The binder covered a largely helical surface of an anti-sigma regulatory factor (Ser/Thr protein kinase) from Duganella, where exposed leucine and methionine side chains lay beside a glycine-rich loop, bordered by charged residues.

Target sequence: MNVTLNHAVLMVAAQAAELRRAAAWLHSEAGARAVPEEDIARLDMCLHEAMANILDHSGLAAPAQIALRLQVQAQARSAVLTIADGGAPYDPTQAATPERPRTLEDTLPGGLGVVMLRGHSDQLDYAYRDGQNCLSVTVRWRAA

Starting antibody Fv: VH: EVQLVESGGGLVKPGGSLKLSCTASGFTFSKYSMSWVRQTPEKRLEWVAFIFSSGSSAYYPDTVKGRFTISRDNAENTLYLQMSSLKSEDTAIYYCARGKDYGLDYWGLGTTLTVSS VL: DIQMTQSPSSLSASLGGRVTITCKASQDIDKRLAWYQHKPGKGPRLLIHYTSRLQPGIPSRFSGSGSGRDYSFSISNLEPEDVATYYCLQVYAFLSFGAGTKLELK

Folding the sequences together gives this model.
């Protein structure tokens, strides 16, 4: 007998073609856990942006794997999508931060992707742990 | 050496459509996010569109969402803004600008859109 | 949306003098703030990012500071070429500009 856990995981390759598979997974798993449709769409946009940022890191050789984790706390009316990749440490939320040693990050080409992610989510967090860049996106909704 | 050149501005009646272009040179266009920003007659700067370096996703403020579409052709080093259902409040100088993690570091000279009867 | 309240809307100062412009954000933006100079007929020019970091080629008489919601921009030793309109930009969540400050010389 299977029960619906409050979390789901998926591994995808770091390729543009895998984004459709990741999005389908997100819609299915979040829908099964009663995340409202408009908040699934917010997570979907964040998934697209996070994967695009990983793909835009031109220094990654060979296909890298991306781990996706969705956790839903239905009683708290919140969902967290975590996107993890095993590339070199890259904190998109800390770009141009003077509190860290000066690095190549201040000169890297790139976009305002994290600014758009933060604008489109309720919370955005980064950690580097166990050899992985972990970006966590939180959406919250109101009771109907 | 970085150059951004906007074109395609003009006079349009309310409800009309217009497509702006921005040609980029002096950098690897495909590695940068791009934005459109407009300056209104009141001298306010307003962000109106953002697109990722790959062209995969775009963002808009509510004031233009559904009416404006940003797109890019990385092979031609060109950024576009398709505008429809134009209103008088869309009258502005439109700049294309290159994105960095910390802001918009290079801007063009702008192209003027006037929406008037 | 994050609103940026920029003050003053205009100011006039003497050559060689010092001016200060402020921006207040509607929420904490964690120092994700840039300052721009804009002259008619040109595109805006990025002067400062991340609150206080000067862009290459920008003179040190331009400076910025702040944290949380409250940010300041100063020009010392004012020169004729500093006549322009100045804008702050928050780059924390989406993009929002201050209303601008027009600087004139007396």
């Amino acid at each position: 007998m299977n029960v619906t856990l409050n979390h789901a995981v998926l591994m995808v390759a770091a390729q543009a073609a895998e984004l459709r598979r990741a999005a389908a997974w997100l819609h299915s798993e979040a829908g099964a856990r009663a995340v409202p449709e408009e908040d699934i769409a917010r997570l979907d946009m964040c998934l697209h942006e996070a994967m695009a940022n990983i793909l835009d890191h031109s220094g990654l050789a060979a296909p890298a794997q991306i781990a996706l984790r969705l956790q839903v706390q239905a009683q708290a009316r919140s969902a967290v999508l975590t996107i993890a990749d095993g590339g070199a440490p890259y904190d998109p939320t800390q770009a141009a931060t003077p509190e860290r040693p000066r690095t190549l990050e201040d000169t890297l080409p790139g976009g305002l992707g994290v600014v758009m992610l933060r604008g489109h989510s309720d919370q955005l967090d980064y950690a580097y742990r166990d050899g992985q860049n972990c970006l966590s996106v939180t959406v919250r909704w109101r009771a109907a | 050496e970085v150059q951004l050149v906007e074109s395609g501005g003009g006079l349009v009646k309310p409800g009309g459509s217009l497509k702006l272009s921005c040609t980029a040179s002096g950098f690897t266009f495909s590695k940068y996010s791009m934005s459109w920003v407009r300056q209104t007659p009141e001298k306010r700067l307003e962000w109106v569109a953002f697109i990722f370096s790959s062209g995969s996703s775009a963002y808009y403020p509510d004031t233009v969402k559904g009416r404006f579409t940003i797109s890019r052709d990385n092979a031609e080093n060109t950024l576009y803004l398709q505008m429809s259902s134009l209103k008088s409040e869309d009258t502005a100088i439109y700049y294309c600008a290159r994105g960095k993690d910390y802001g918009l570091d290079y801007w063009g000279l702008g192209t003027t859109l006037t929406v008037s009867s | 949306d994050i609103q940026m309240t920029q003050s003053p809307s205009s100011l006039s100062a003497s050559l060689g003098g010092r001016v200060t412009i402020t921006c207040k954000a509607s929420q904490d933006i964690d120092k994700r703030l840039a300052w721009y100079q804009h002259k008619p007929g040109k595109g805006p020019r990025l002067l400062i990012h991340y609150t206080s970091r000067l862009q290459p080629g920008i003179p040190s008489r331009f400076s910025g500071s702040g944290s949380g919601r409250d940010y300041s921009f100063s020009i010392s030793n004012l020169e004729p070429e500093d006549v322009a309109t100045y804008y702050c930009l928050q780059v924390y969540a989406f993009l929002s500009f201050g209303a601008g400050t027009k600087l004139e010389l007396k």

Binder residues carry the prefix H: (heavy chain) or L: (light chain), target residues carry none, and numbering is sequential along each chain. All structures and outcomes were computed predictions, untested by experiment.

## Mutant 1

Alanine in place of H:Tyr32, serine in place of H:Asp101 and methionine in place of L:Phe94 gave much weaker predicted binding. The mutant could not be placed reliably on the target. L:Phe94 had rested against Met116, Gly119 and His120, whereas the other two made only glancing contacts, so losing its ring was a plausible cause.

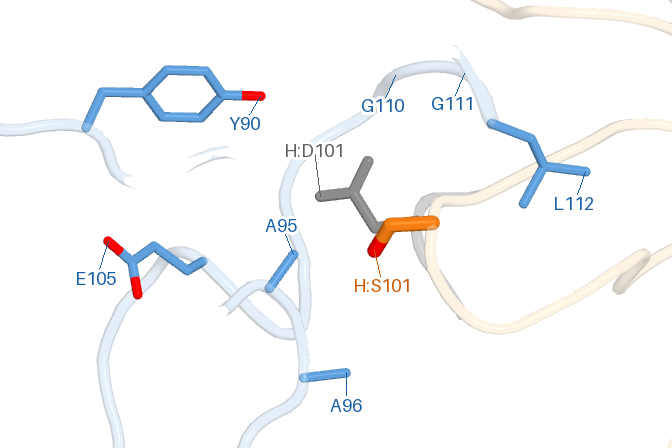
Serine (orange) in place of H:Asp101 (gray), overlaid on the parent's pose near target residues Ala95, Glu105 and Leu112 (blue). These views use one predicted model apiece and draw its polar contacts as dashes; the text goes by what most predictions agree on, which may be fewer bonds.

## Mutant 2

Glutamine in place of H:Ser33 was likely a major setback. No dependable binding mode emerged. The serine had just reached Gly110, Gly111 and Leu112, and glutamine may have been too long for that space.

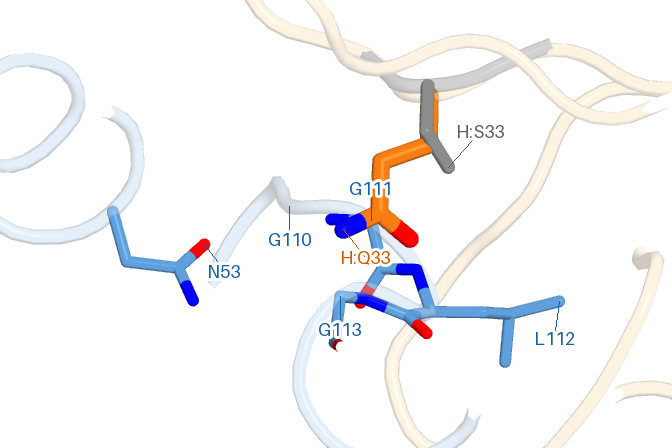
Glutamine in place of H:Ser33, overlaid on the parent's pose beside Gly110, Gly111 and Leu112.

## Mutant 3

Valine in place of H:Ser57, serine in place of L:Arg32 and proline in place of L:Tyr92 probably caused a large loss in modelled affinity. The original residues had hydrogen-bonded to Glu49, the Thr93 backbone and Arg118, respectively. All three bonds were at risk, but the mutant's placement was too uncertain to interpret.

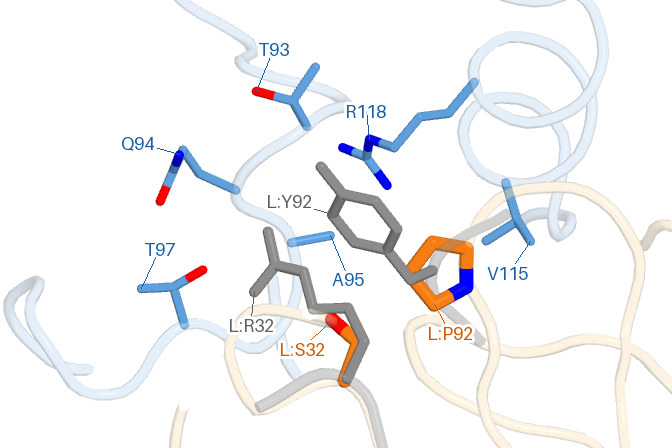
Proline in place of L:Tyr92 and serine in place of L:Arg32, overlaid on the parent's pose near Thr93 and Arg118.

## Mutant 4

Proline in place of H:Ser53, in CDR-H2, weakened predicted binding. Proline met Gly110 where serine had lacked a steady partner, but the binder shifted toward Met45. H:Trp47 and H:Phe50 lost Met116, and H:Phe50 also lost Leu112, suggesting that this hydrophobic packing outweighed the new contacts.

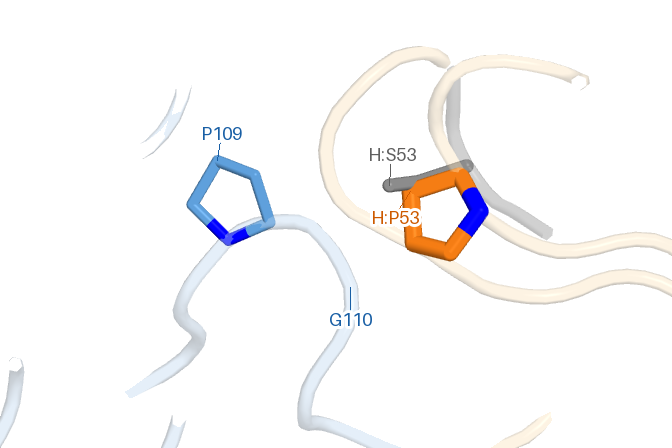
Proline in place of H:Ser53 near Pro109 and Gly110, with the parent overlaid on the new pose.

## Mutant 5

Asparagine in place of H:Ser33, serine in place of H:Tyr59 and tyrosine in place of L:Phe94 gave better predicted binding. In a shifted pose, H:Asn33, shorter than glutamine, hydrogen-bonded to the Pro109 backbone. H:Ser59 kept Met116 but gave up Met45 and His120. L:Tyr94 retained an aromatic ring and added hydrogen bonds to His120 and the Gly119 backbone. No single mutation could be credited, and all three passed into the new parent.

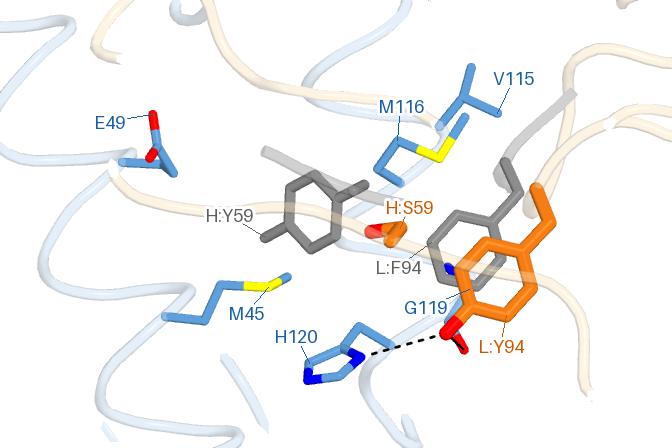
Tyrosine in place of L:Phe94 and serine in place of H:Tyr59, with Met45, Met116, Gly119 and His120.

## Mutant 6

Glutamine in place of L:Arg53, isoleucine in place of L:Val91 and valine in place of L:Tyr92 were together likely a setback. Neither residue at L:53 held a steady contact, and L:Ile91 sat more loosely against Leu112. L:Val92 kept the backbone hydrogen bond to Arg118 but lost the packing that tyrosine had supplied, a possible cause.

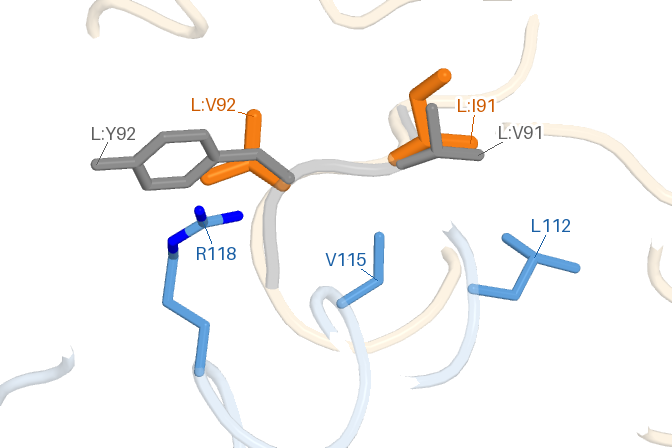
Valine in place of L:Tyr92 and isoleucine in place of L:Val91, with Leu112, Val115 and Arg118.

## Mutant 7

Leucine in place of L:Val91 probably made no real difference to computed affinity. Valine had packed against Leu112, which leucine only grazed. The binder shifted, and new CDR-H1 contacts with Pro109 and Gly110 may have offset losses elsewhere. The parent was retained.

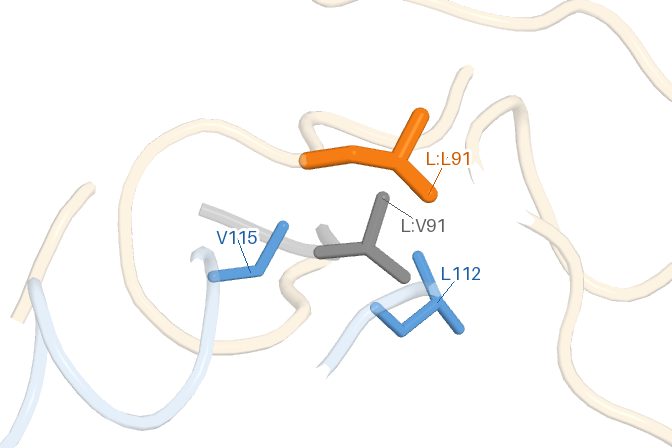
Leucine in place of L:Val91, beside Leu112 and Val115.

## Mutant 8

Glutamine in place of L:Arg53, now alone, left predicted binding essentially unchanged and was not kept. Neither side chain engaged the target steadily from this CDR-L2 position, which pointed to the CDR-L3 mutations as the source of the decline in mutant 6.

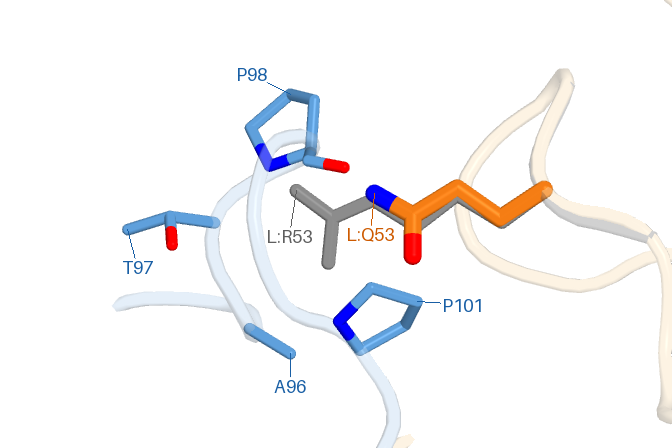
Glutamine in place of L:Arg53 near Ala96 and Pro98, with the parent overlaid on the new pose.

## Mutant 9

Tryptophan in place of H:Tyr32 gave better predicted binding, and this mutant became the parent. Neither ring made steady contact with the target, so direct contacts did not explain the gain. The larger ring may have adjusted nearby loops: among other exchanges, H:Asn33 switched its hydrogen bond from the Pro109 backbone to that of Gly111, and L:Arg32 regained the Thr93 backbone.

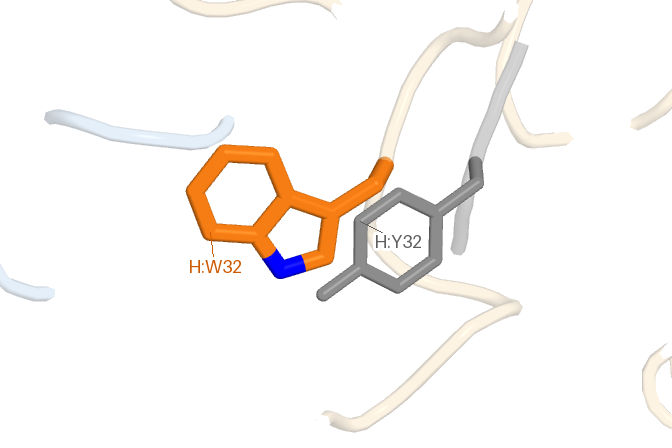
Tryptophan in place of H:Tyr32, with no target residue near enough to be drawn.

## Mutant 10

Asparagine in place of H:Ser59, tyrosine in place of H:Leu104 and asparagine in place of L:Tyr94 were likely a severe setback. H:Asn59 added contacts with Met45 and His120, and H:Tyr104 still met Leu112. However, L:Asn94 and H:Phe52 no longer covered Met116, and H:Ser57 lost Glu49. Hydrogen bonds from both asparagines to His120 apparently could not compensate.

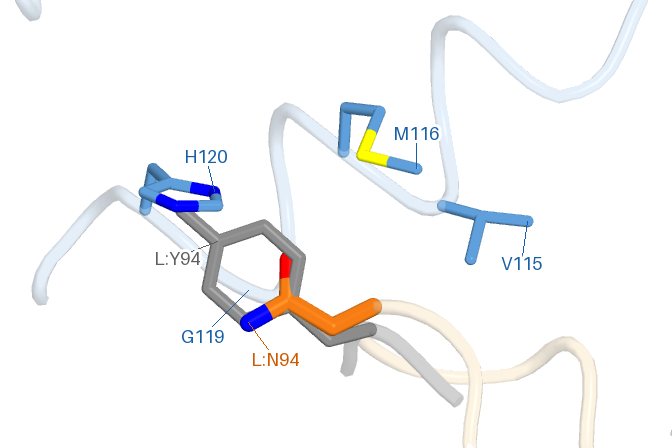
Asparagine in place of L:Tyr94, with Val115, Met116, Gly119 and His120.

## Mutant 11

Tryptophan in place of H:Lys31, tyrosine in place of H:Phe50 and serine in place of H:Gly103 probably reduced modelled affinity sharply. No reliable complex was obtained. H:Lys31 had made no steady contact and H:Gly103 had only brushed Leu112, but H:Phe50 had lain against Leu112, Gly113 and Met116, where burying a hydroxyl could be costly.

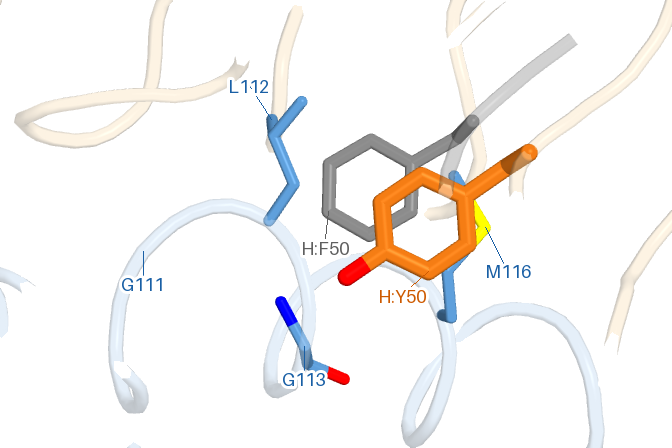
Tyrosine in place of H:Phe50, with Leu112, Gly113 and Met116.

## Mutant 12

Histidine in place of L:Arg32, lysine in place of L:Tyr50 and proline in place of L:Tyr92 greatly weakened predicted binding. The parent's residues had engaged Thr93, Gln94, Ala95 and Arg118, while the mutant's orientation remained unresolved. Proline, also present in mutant 3, may have distorted CDR-L3, although both mutants lost L:Arg32 as well.

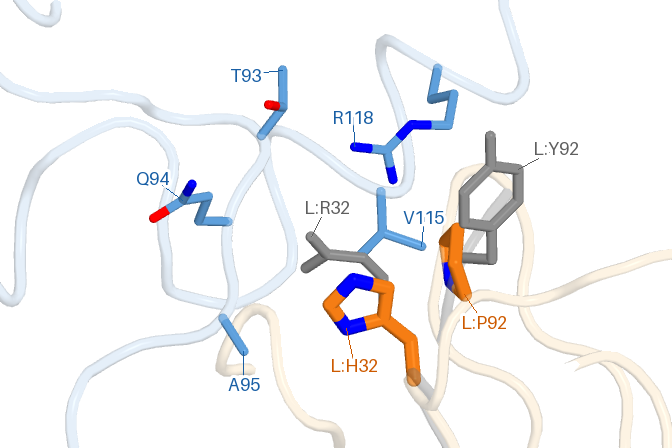
Histidine in place of L:Arg32 and proline in place of L:Tyr92, overlaid on the parent's pose near Thr93, Gln94 and Arg118.

## Mutant 13

Isoleucine in place of H:Phe52, leucine in place of L:His49 and methionine in place of L:Val91 gave far poorer predicted binding. The new contacts could not be assigned with confidence. Framework residue L:His49 had only skimmed Pro98, and L:Val91 had met Leu112. H:Phe52 had spanned Met45, Glu49, Gly113 and Met116, an area perhaps too broad for isoleucine.

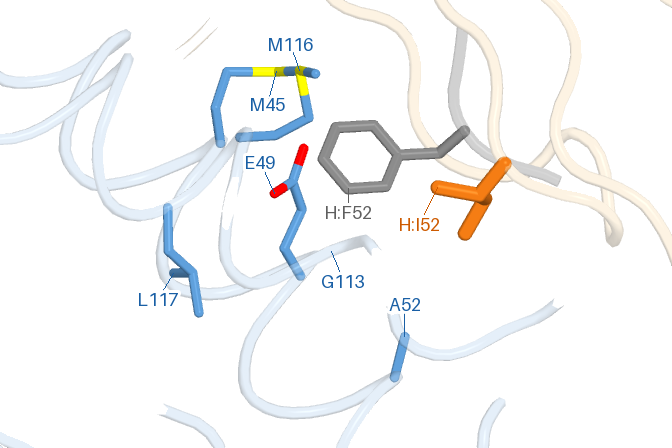
Isoleucine in place of H:Phe52, with Met45, Glu49, Gly113 and Met116.

## Mutant 14

Tryptophan in place of H:Ser54, serine in place of H:Asp101 and phenylalanine in place of L:Tyr94 were likely a setback. H:Trp54 gained packing against His48 and Ala52, but nearby H:Ser56 lost its hydrogen bonds to His48 and Glu49, and H:Ser101 lost Ala96. L:Phe94 packed as before but, lacking the hydroxyl, no longer bonded to Gly119 or His120. The lost polar contacts may have outweighed the added packing.

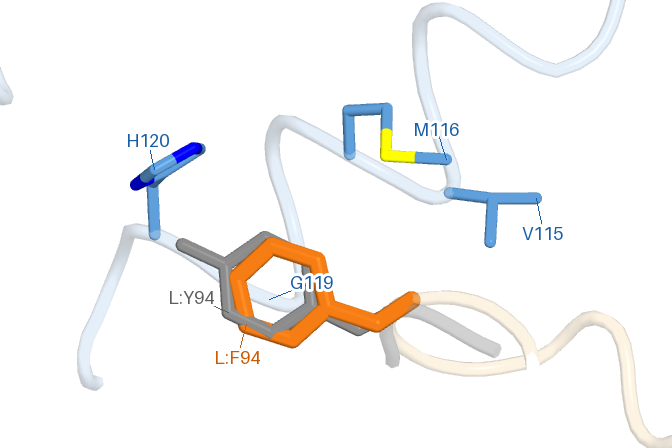
Phenylalanine in place of L:Tyr94, with Met116, Gly119 and His120.

## Final design

The best design was mutant 9, predicted to bind far better than the start, with a confidently modelled interface. It carried tryptophan in place of H:Tyr32, asparagine in place of H:Ser33, serine in place of H:Tyr59 and tyrosine in place of L:Phe94.

Final sequence: VH: EVQLVESGGGLVKPGGSLKLSCTASGFTFSKWNMSWVRQTPEKRLEWVAFIFSSGSSASYPDTVKGRFTISRDNAENTLYLQMSSLKSEDTAIYYCARGKDYGLDYWGLGTTLTVSS VL: DIQMTQSPSSLSASLGGRVTITCKASQDIDKRLAWYQHKPGKGPRLLIHYTSRLQPGIPSRFSGSGSGRDYSFSISNLEPEDVATYYCLQVYAYLSFGAGTKLELK

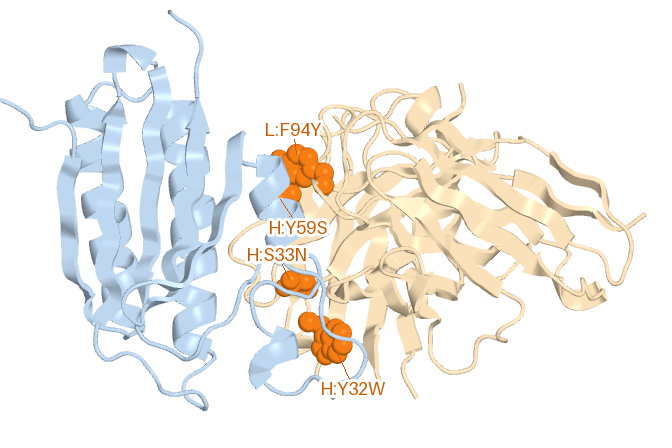
The final complex, with the target pale blue, the binder pale orange and the mutated side chains as orange spheres.

The predictions favored hydrophobic cover over Leu112 and Met116, supplied by H:Trp47, H:Phe50, H:Phe52, H:Leu104 and L:Leu95. Around it, they favored compact hydrogen-bonding side chains, with H:Asn33 at the glycine-rich loop and H:Ser56 and H:Ser57 at Glu49, together with tyrosines at L:92 against Arg118 and at L:94 against Gly119 and His120. Tryptophan at H:32, the only gain isolated to one mutation, appeared to act indirectly.

The predictions disfavored glutamine at H:33 and proline at H:53. Less certainly, because these mutations came in combinations, they also argued against adding a hydroxyl at H:50 or removing the aromatic ring at H:52, L:92 or L:94.